Interviewer: The target is PTS glucose transporter subunit IIA from Flaviflexus: MNFYSPIAGTVLGLESVPDPVFSSLMLGPGCAIDPSETGVMTVLSPCDGEVTSVRSHAVVVSSCLVHAGIDTHKSDALTALVKEGDQVSVGTPLITVDLDRLGDLESMVVVTFPQKRTNAWNQGVAPGAQVTAGDLLGKLD

The starting nanobody, numbered sequentially like the target, is: QVQLQESGGGLVQPGGSLRLSCAASGTITKDNSLGWYRQAPGKERELVASIFRDILNAYAESVEGRFTISRDNVKNTLYLQMNSLKPEDTAMYYCRDYNRNSWGQGTQVTVSS

Predicted complex (target, then binder):
Amino acid sequence: MNFYSPIAGTVLGLESVPDPVFSSLMLGPGCAIDPSETGVMTVLSPCDGEVTSVRSHAVVVSSCLVHAGIDTHKSDALTALVKEGDQVSVGTPLITVDLDRLGDLESMVVVTFPQKRTNAWNQGVAPGAQVTAGDLLGKLD
Amino acid sequence: QVQLQESGGGLVQPGGSLRLSCAASGTITKDNSLGWYRQAPGKERELVASIFRDILNAYAESVEGRFTISRDNVKNTLYLQMNSLKPEDTAMYYCRDYNRNSWGQGTQVTVSS
Repeated sequence: MNFYSPIAGTVLGLESVPDPVFSSLMLGPGCAIDPSETGVMTVLSPCDGEVTSVRSHAVVVSSCLVHAGIDTHKSDALTALVKEGDQVSVGTPLITVDLDRLGDLESMVVVTFPQKRTNAWNQGVAPGAQVTAGDLLGKLD
Repeated sequence: QVQLQESGGGLVQPGGSLRLSCAASGTITKDNSLGWYRQAPGKERELVASIFRDILNAYAESVEGRFTISRDNVKNTLYLQMNSLKPEDTAMYYCRDYNRNSWGQGTQVTVSS
């Protein structure tokens, strides 16, 4: 199953995320994207599926957690665009982030697979590479 | 600094059940991320189950369908309900608070006939 970048930016390994929840793989394998966008950023679904959990800063689509920023549950700069039970496709808008209103909070978007083993994720883009929204990030086996 | 104390371990027959508790000295809220790990002799510590704030729970494949993680934010306590226990579940079990990077001292679970 293929997964696509939710935003434009620089790909990071999870070890570079400044939050032990993500960097310790508590929430499974995956990667992060440090945005190259400005103003209001739209975070897109990396896959087709059903939305099973929604917060202003995080959406679960099927087996994939899409988390916008770090410690952003404390911010009012983020807005969810979907509801639990929605069927979405790759590229469906999930979250808007007003980057000018995040203050000092990190804006990277983290994509992880909480129910998957580390070796189930096959990243197709090296850390440090540039992507645009909708570019292939990798595959779950 | 938060202190964590596990309890509820013990000796149990295969197929049996145990409920582990992890009491925190500080407040646990919906914003906390918490987990249970285990370590068998000679093996690396492995994640068994986790709660990510109020968003989702996750389980290792080896325990999915048998173990249930939960918490009681009034009692500031994390739980692990372990059903259908197998000898390979024998380990020292530890709780962790990710936000405060705190670990408990552990409680032994032994599954043996």

Designer: Every structure and outcome here comes from computational prediction, not measurement.

Interviewer: What comes of swapping the binder's Ile55 to Pro in CDR2 and Tyr98 to Ile in CDR3?

Designer: Predicted affinity decreases sharply. Ile55 lay against target Arg55 and made a backbone hydrogen bond to target Ser53, while Tyr98 covered target Val21 and Met26. No reliable pose emerges. Proline may distort the backbone, but either swap could be responsible.

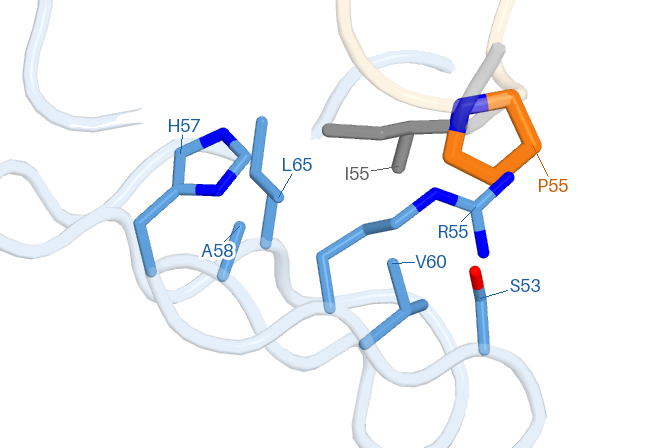
Ile55 to Pro, with the old side chain gray, the new one orange, and target residues including Ser53 and Arg55 blue. Throughout, dashed lines are the polar contacts of just the one model drawn; a bond that most other predictions lack is treated as absent in the text.

Interviewer: And Ile55 to Glu alone?

Designer: Predicted affinity decreases, and the binder's placement becomes uncertain. Although target Arg55 offers an opposite charge, isoleucine's nonpolar packing may matter more.

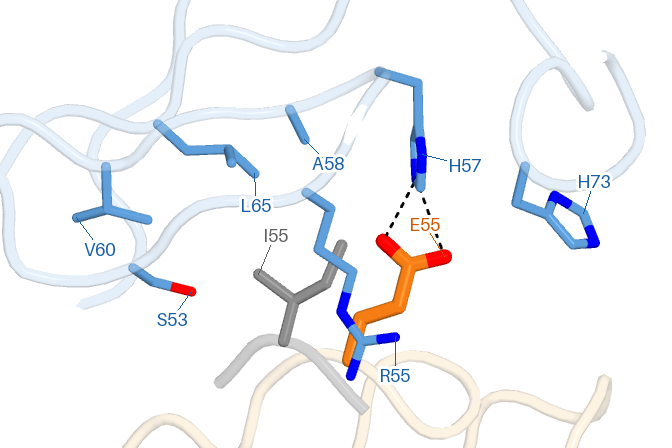
Ile55 to Glu near target Ser53, Arg55 and Ala58.

Interviewer: What about Ala58 to Val in CDR2?

Designer: Predicted affinity increases, making this candidate the current lead. Both residues touch target Pro114, but the larger valine probably covers its ring better. The gain comes despite losing the backbone bond to target Ser53.

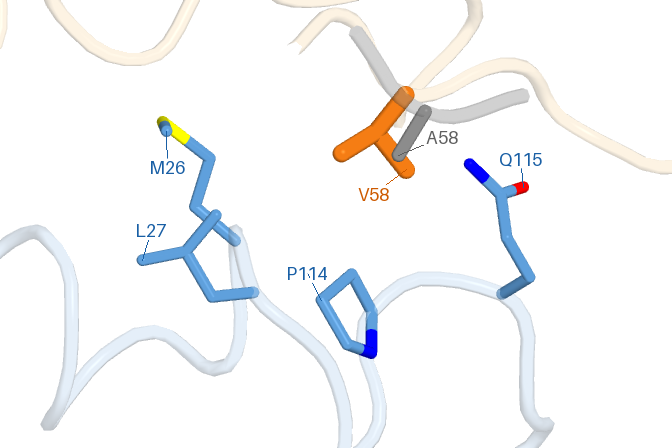
Ala58 to Val near target Leu27 and Pro114.

Interviewer: Suppose we combine Ile55 to Glu, Leu56 to Ile, Arg96 to Ala and Tyr98 to Pro?

Designer: There is a large decrease in predicted affinity, with no dependable pose. On the target, Arg55, Pro114, Val21 and Met26 all have packing partners replaced, while binder Arg96 only grazed the surface. Glu55 was already unfavorable alone, but the other swaps may contribute.

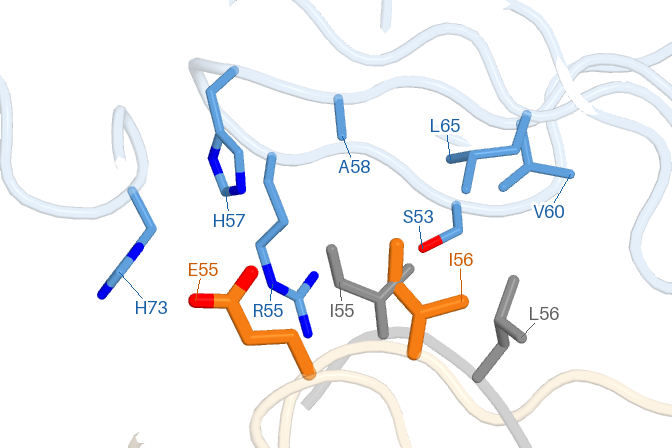
Ile55 to Glu and Leu56 to Ile, with target Ser53 and Arg55.

Interviewer: How do Arg53 to Ala and Val58 to Trp fare in CDR2?

Designer: Predicted affinity falls steeply. Alanine cannot reproduce arginine's hydrogen bonds to target His57, His67 and His73, and tryptophan may crowd target Pro114. The modelled complex is too uncertain to confirm either idea.

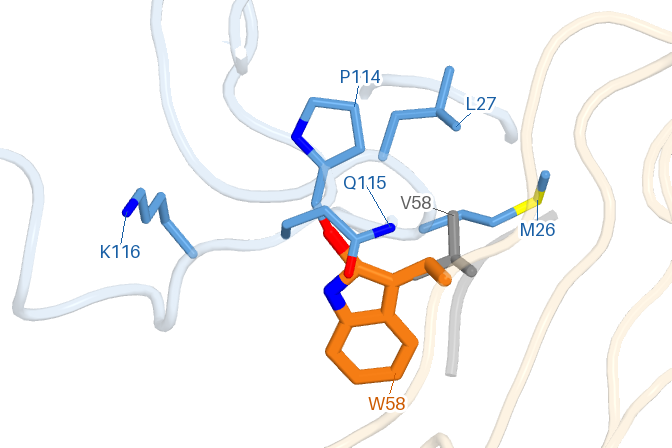
Val58 to Trp near target Pro114 and Gln115.

Interviewer: What does Phe52 to Tyr do in that loop?

Designer: It decreases predicted affinity. Phenylalanine nestled among target Val21, Met26, Leu27, Leu65 and His67. Tyrosine adds a hydrogen bond to that histidine but loses target Leu65, apparently a poor trade in this background.

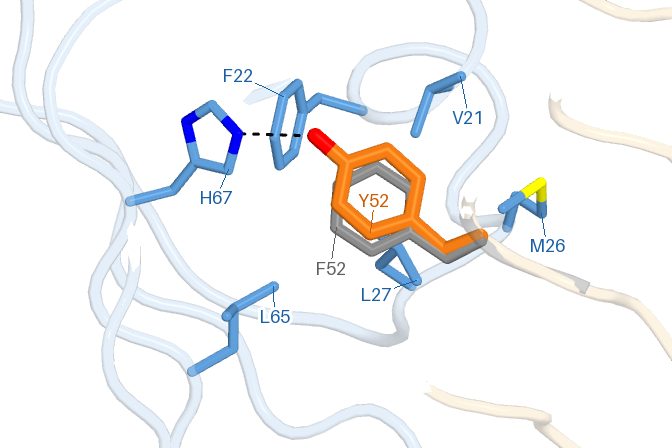
Phe52 to Tyr among target Val21, Leu65 and His67.

Interviewer: And reversing a charge, with Arg53 to Glu?

Designer: Predicted affinity is essentially unchanged, so the current lead stays. Glutamate keeps a hydrogen bond to target His57 while losing target His67 and His73, suggesting that arginine's wider network is dispensable.

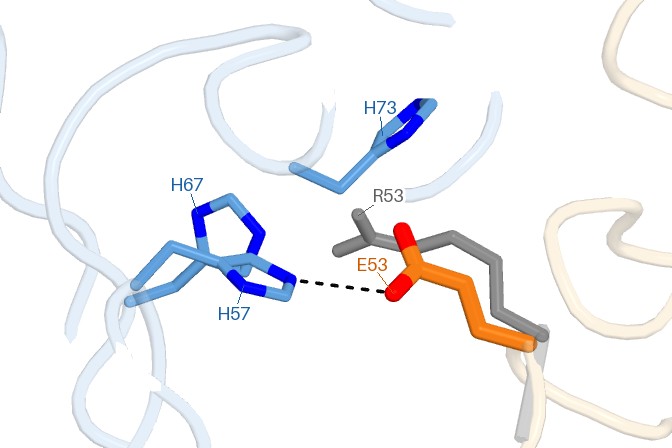
Arg53 to Glu beside target His57, His67 and His73.

Interviewer: What about Asp31 to Ser in CDR1, with Tyr98 to Trp?

Designer: The pair lowers predicted affinity. Tryptophan keeps target Val21 and Met26, reaches target Pro20 and hydrogen-bonds to target Ser24. Serine, however, gives up aspartate's contact with target His73. That loss may outweigh the additions, though neither swap is isolated.

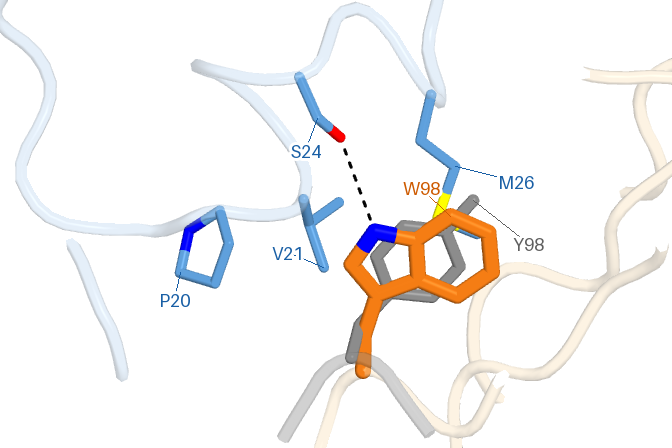
Tyr98 to Trp beside target Pro20, Val21, Ser24 and Met26.

Interviewer: And Asn32 to Thr, Arg53 to Gln, Leu56 to Val and Tyr98 to Trp together?

Designer: Predicted affinity increases, and all four enter the current lead. Trp98 again extends to target Pro20, Gln53 hydrogen-bonds to target His57 and His73, and Val56 retains target Pro114. Position 32 in CDR1 has no lasting contact before or after.

Binder Asp31, preserved this time, gains a salt bridge to target Arg55. Binder Lys30 also settles against that arginine despite their like charges, while binder Asp54 loses its backbone bond to it. No single swap can take the credit.

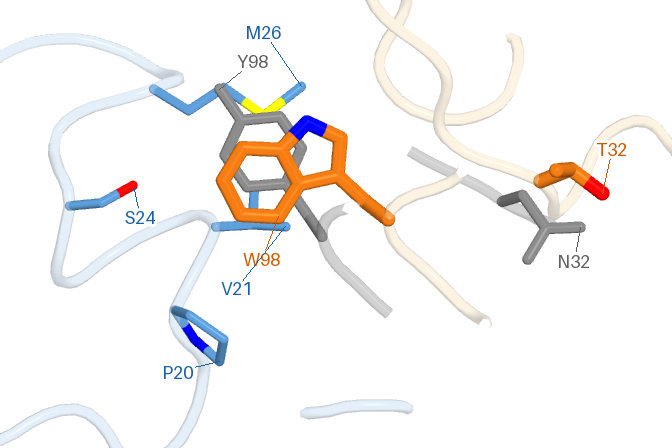
Tyr98 to Trp and Asn32 to Thr, with target Pro20, Val21 and Met26.

Interviewer: What happens with Phe52 to Tyr plus Asn57 to Thr in CDR2?

Designer: Predicted affinity rises, so both carry forward. Threonine preserves the backbone bond to target Gln115. Tyrosine gains target Met26 and a hydrogen bond to target His67. Here phenylalanine already lacked the contact with target Leu65, so tyrosine may have less to lose, although threonine could also explain the gain.

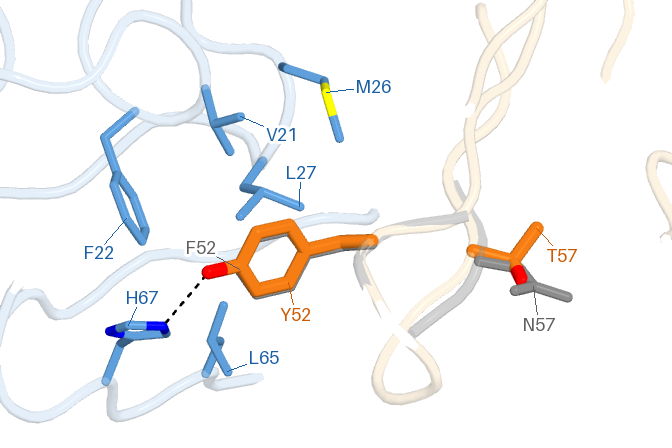
Phe52 to Tyr and Asn57 to Thr, with target Met26, Leu65 and His67.

Interviewer: And Arg100 to Ser in CDR3?

Designer: Predicted affinity holds about level. Neither residue steadily engages the target, and the swap is left behind.

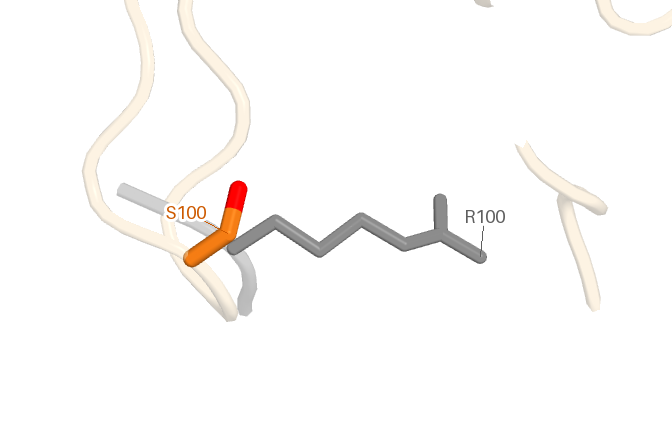
Arg100 to Ser, with no target residue close enough to draw.

Interviewer: How about Asp31 to Glu, Asp54 to Asn, Thr57 to Pro and Tyr59 to Glu, across CDR1 and CDR2?

Designer: Predicted affinity decreases greatly, leaving no trustworthy pose. Both aspartates formed salt bridges with target Arg55; asparagine removes one charge and glutamate moves the other. Proline may upset the backbone bond to target Gln115, a residue that binder Tyr59 only brushed. These possibilities cannot be separated.

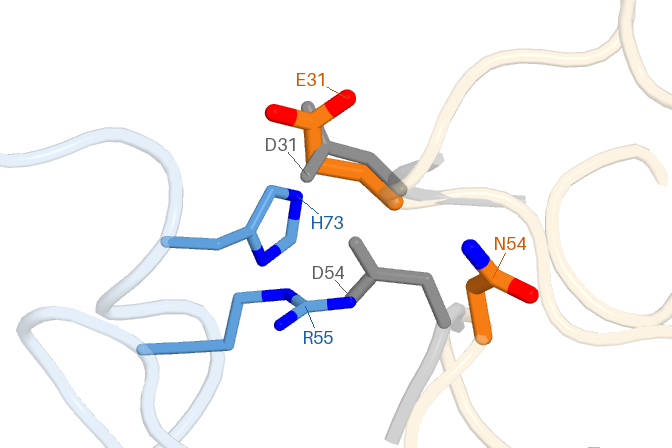
Asp31 to Glu and Asp54 to Asn near target Arg55 and His73.

Interviewer: In the same loops, what of Lys30 to Glu, Asp31 to Leu, Ser50 to Trp and Asp54 to Trp?

Designer: This candidate has far lower predicted affinity. Glu30 replaces a like-charge pairing with a salt bridge to target Arg55, and Trp54 bonds to it through the backbone, but both aspartate bridges disappear, a plausible cause. Leu31 still touches target His73. Trp50 extends serine's contact with target Met26 to target Val21 and Leu27 and bonds to the methionine's backbone, while binder Tyr52 loses that methionine.

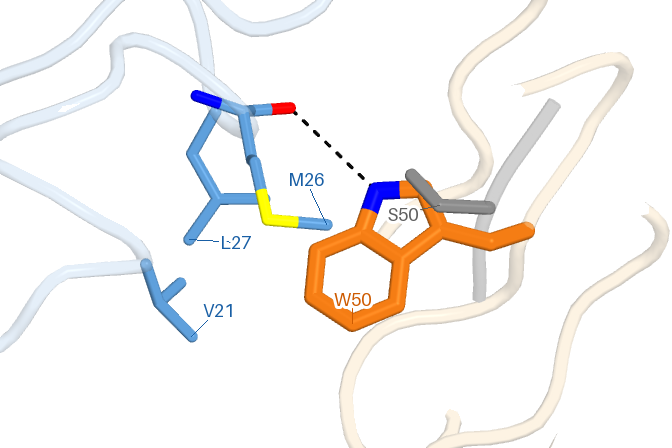
Ser50 to Trp beside target Val21, Met26 and Leu27.

Interviewer: And Ser50 to Phe by itself?

Designer: An increase in predicted affinity makes this the current lead. Where serine touched only target Met26, phenylalanine also covers target Val21 and Leu27. Burying this greasy patch probably helps, even though binder Tyr52 loses the methionine. Elsewhere, binder Lys30 gains a backbone bond to target Arg55, and binder Glu61 leans against target Arg117.

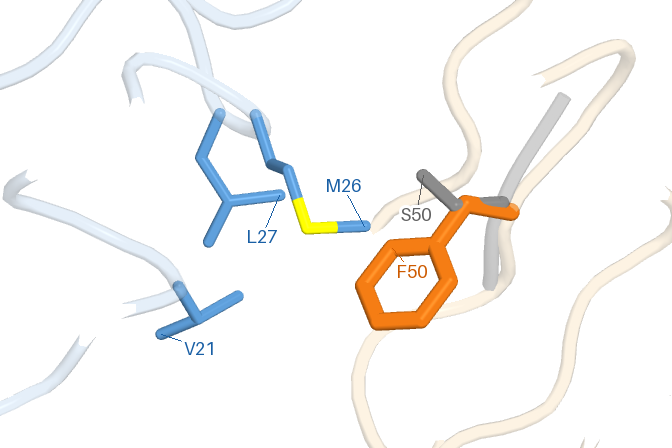
Ser50 to Phe beside target Val21, Met26 and Leu27.

Interviewer: What follows from Tyr52 to Pro with Ile55 to Leu?

Designer: Predicted affinity drops heavily, and no convincing pose remains. Proline removes the ring that met target Val21, Leu27 and His67. Leucine reshapes a residue that, in the current lead, touches target Arg55 and Ala58 and again bonds to target Ser53. Losing the ring seems the likelier cause, but that is an inference.

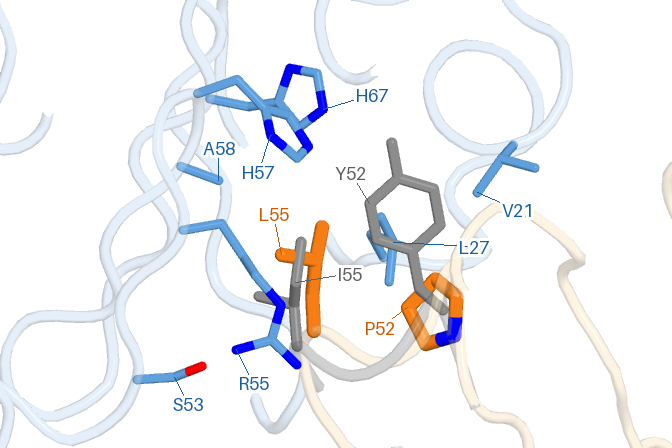
Ile55 to Leu and Tyr52 to Pro, with target Val21, Arg55 and His67.

Interviewer: Which candidate is best overall?

Designer: The one combining Thr32, Phe50, Tyr52, Gln53, Val56, Thr57, Val58 and Trp98. Its interface is confidently modelled, and its predicted affinity is far above the start: QVQLQESGGGLVQPGGSLRLSCAASGTITKDTSLGWYRQAPGKERELVAFIYQDIVTVYAESVEGRFTISRDNVKNTLYLQMNSLKPEDTAMYYCRDWNRNSWGQGTQVTVSS

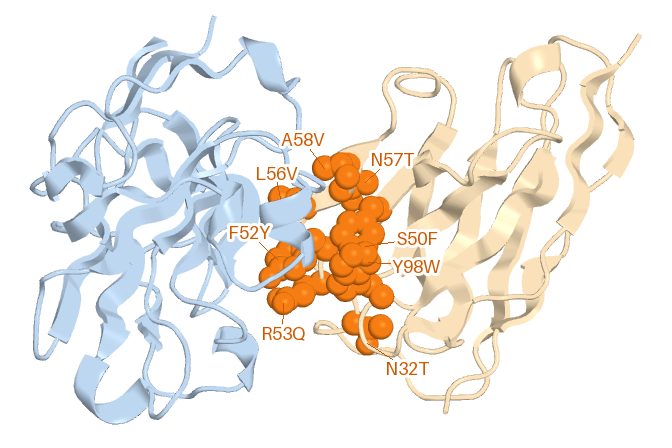
The final complex, with the target pale blue, the binder pale orange and changed side chains as orange spheres.

Interviewer: So what does this target want from a binder?

Designer: The predictions favor aromatic side chains at binder positions 50, 52 and 98, covering the target's nonpolar Pro20, Val21, Met26 and Leu27. They favor compact hydrophobic residues at binder 56 and 58 against target Pro114, and isoleucine at binder 55. Binder 53 accepts varied hydrogen-bonding partners for the target's histidines. Acidic residues complete the modelled interface: binder Asp31 and Asp54 pair with target Arg55, and framework Glu61 and Glu64 with target Arg117.

The predictions disfavor glutamate at binder 55. Candidates that put proline in the interface or replace those aspartates also fare poorly, though that evidence comes only from combined swaps.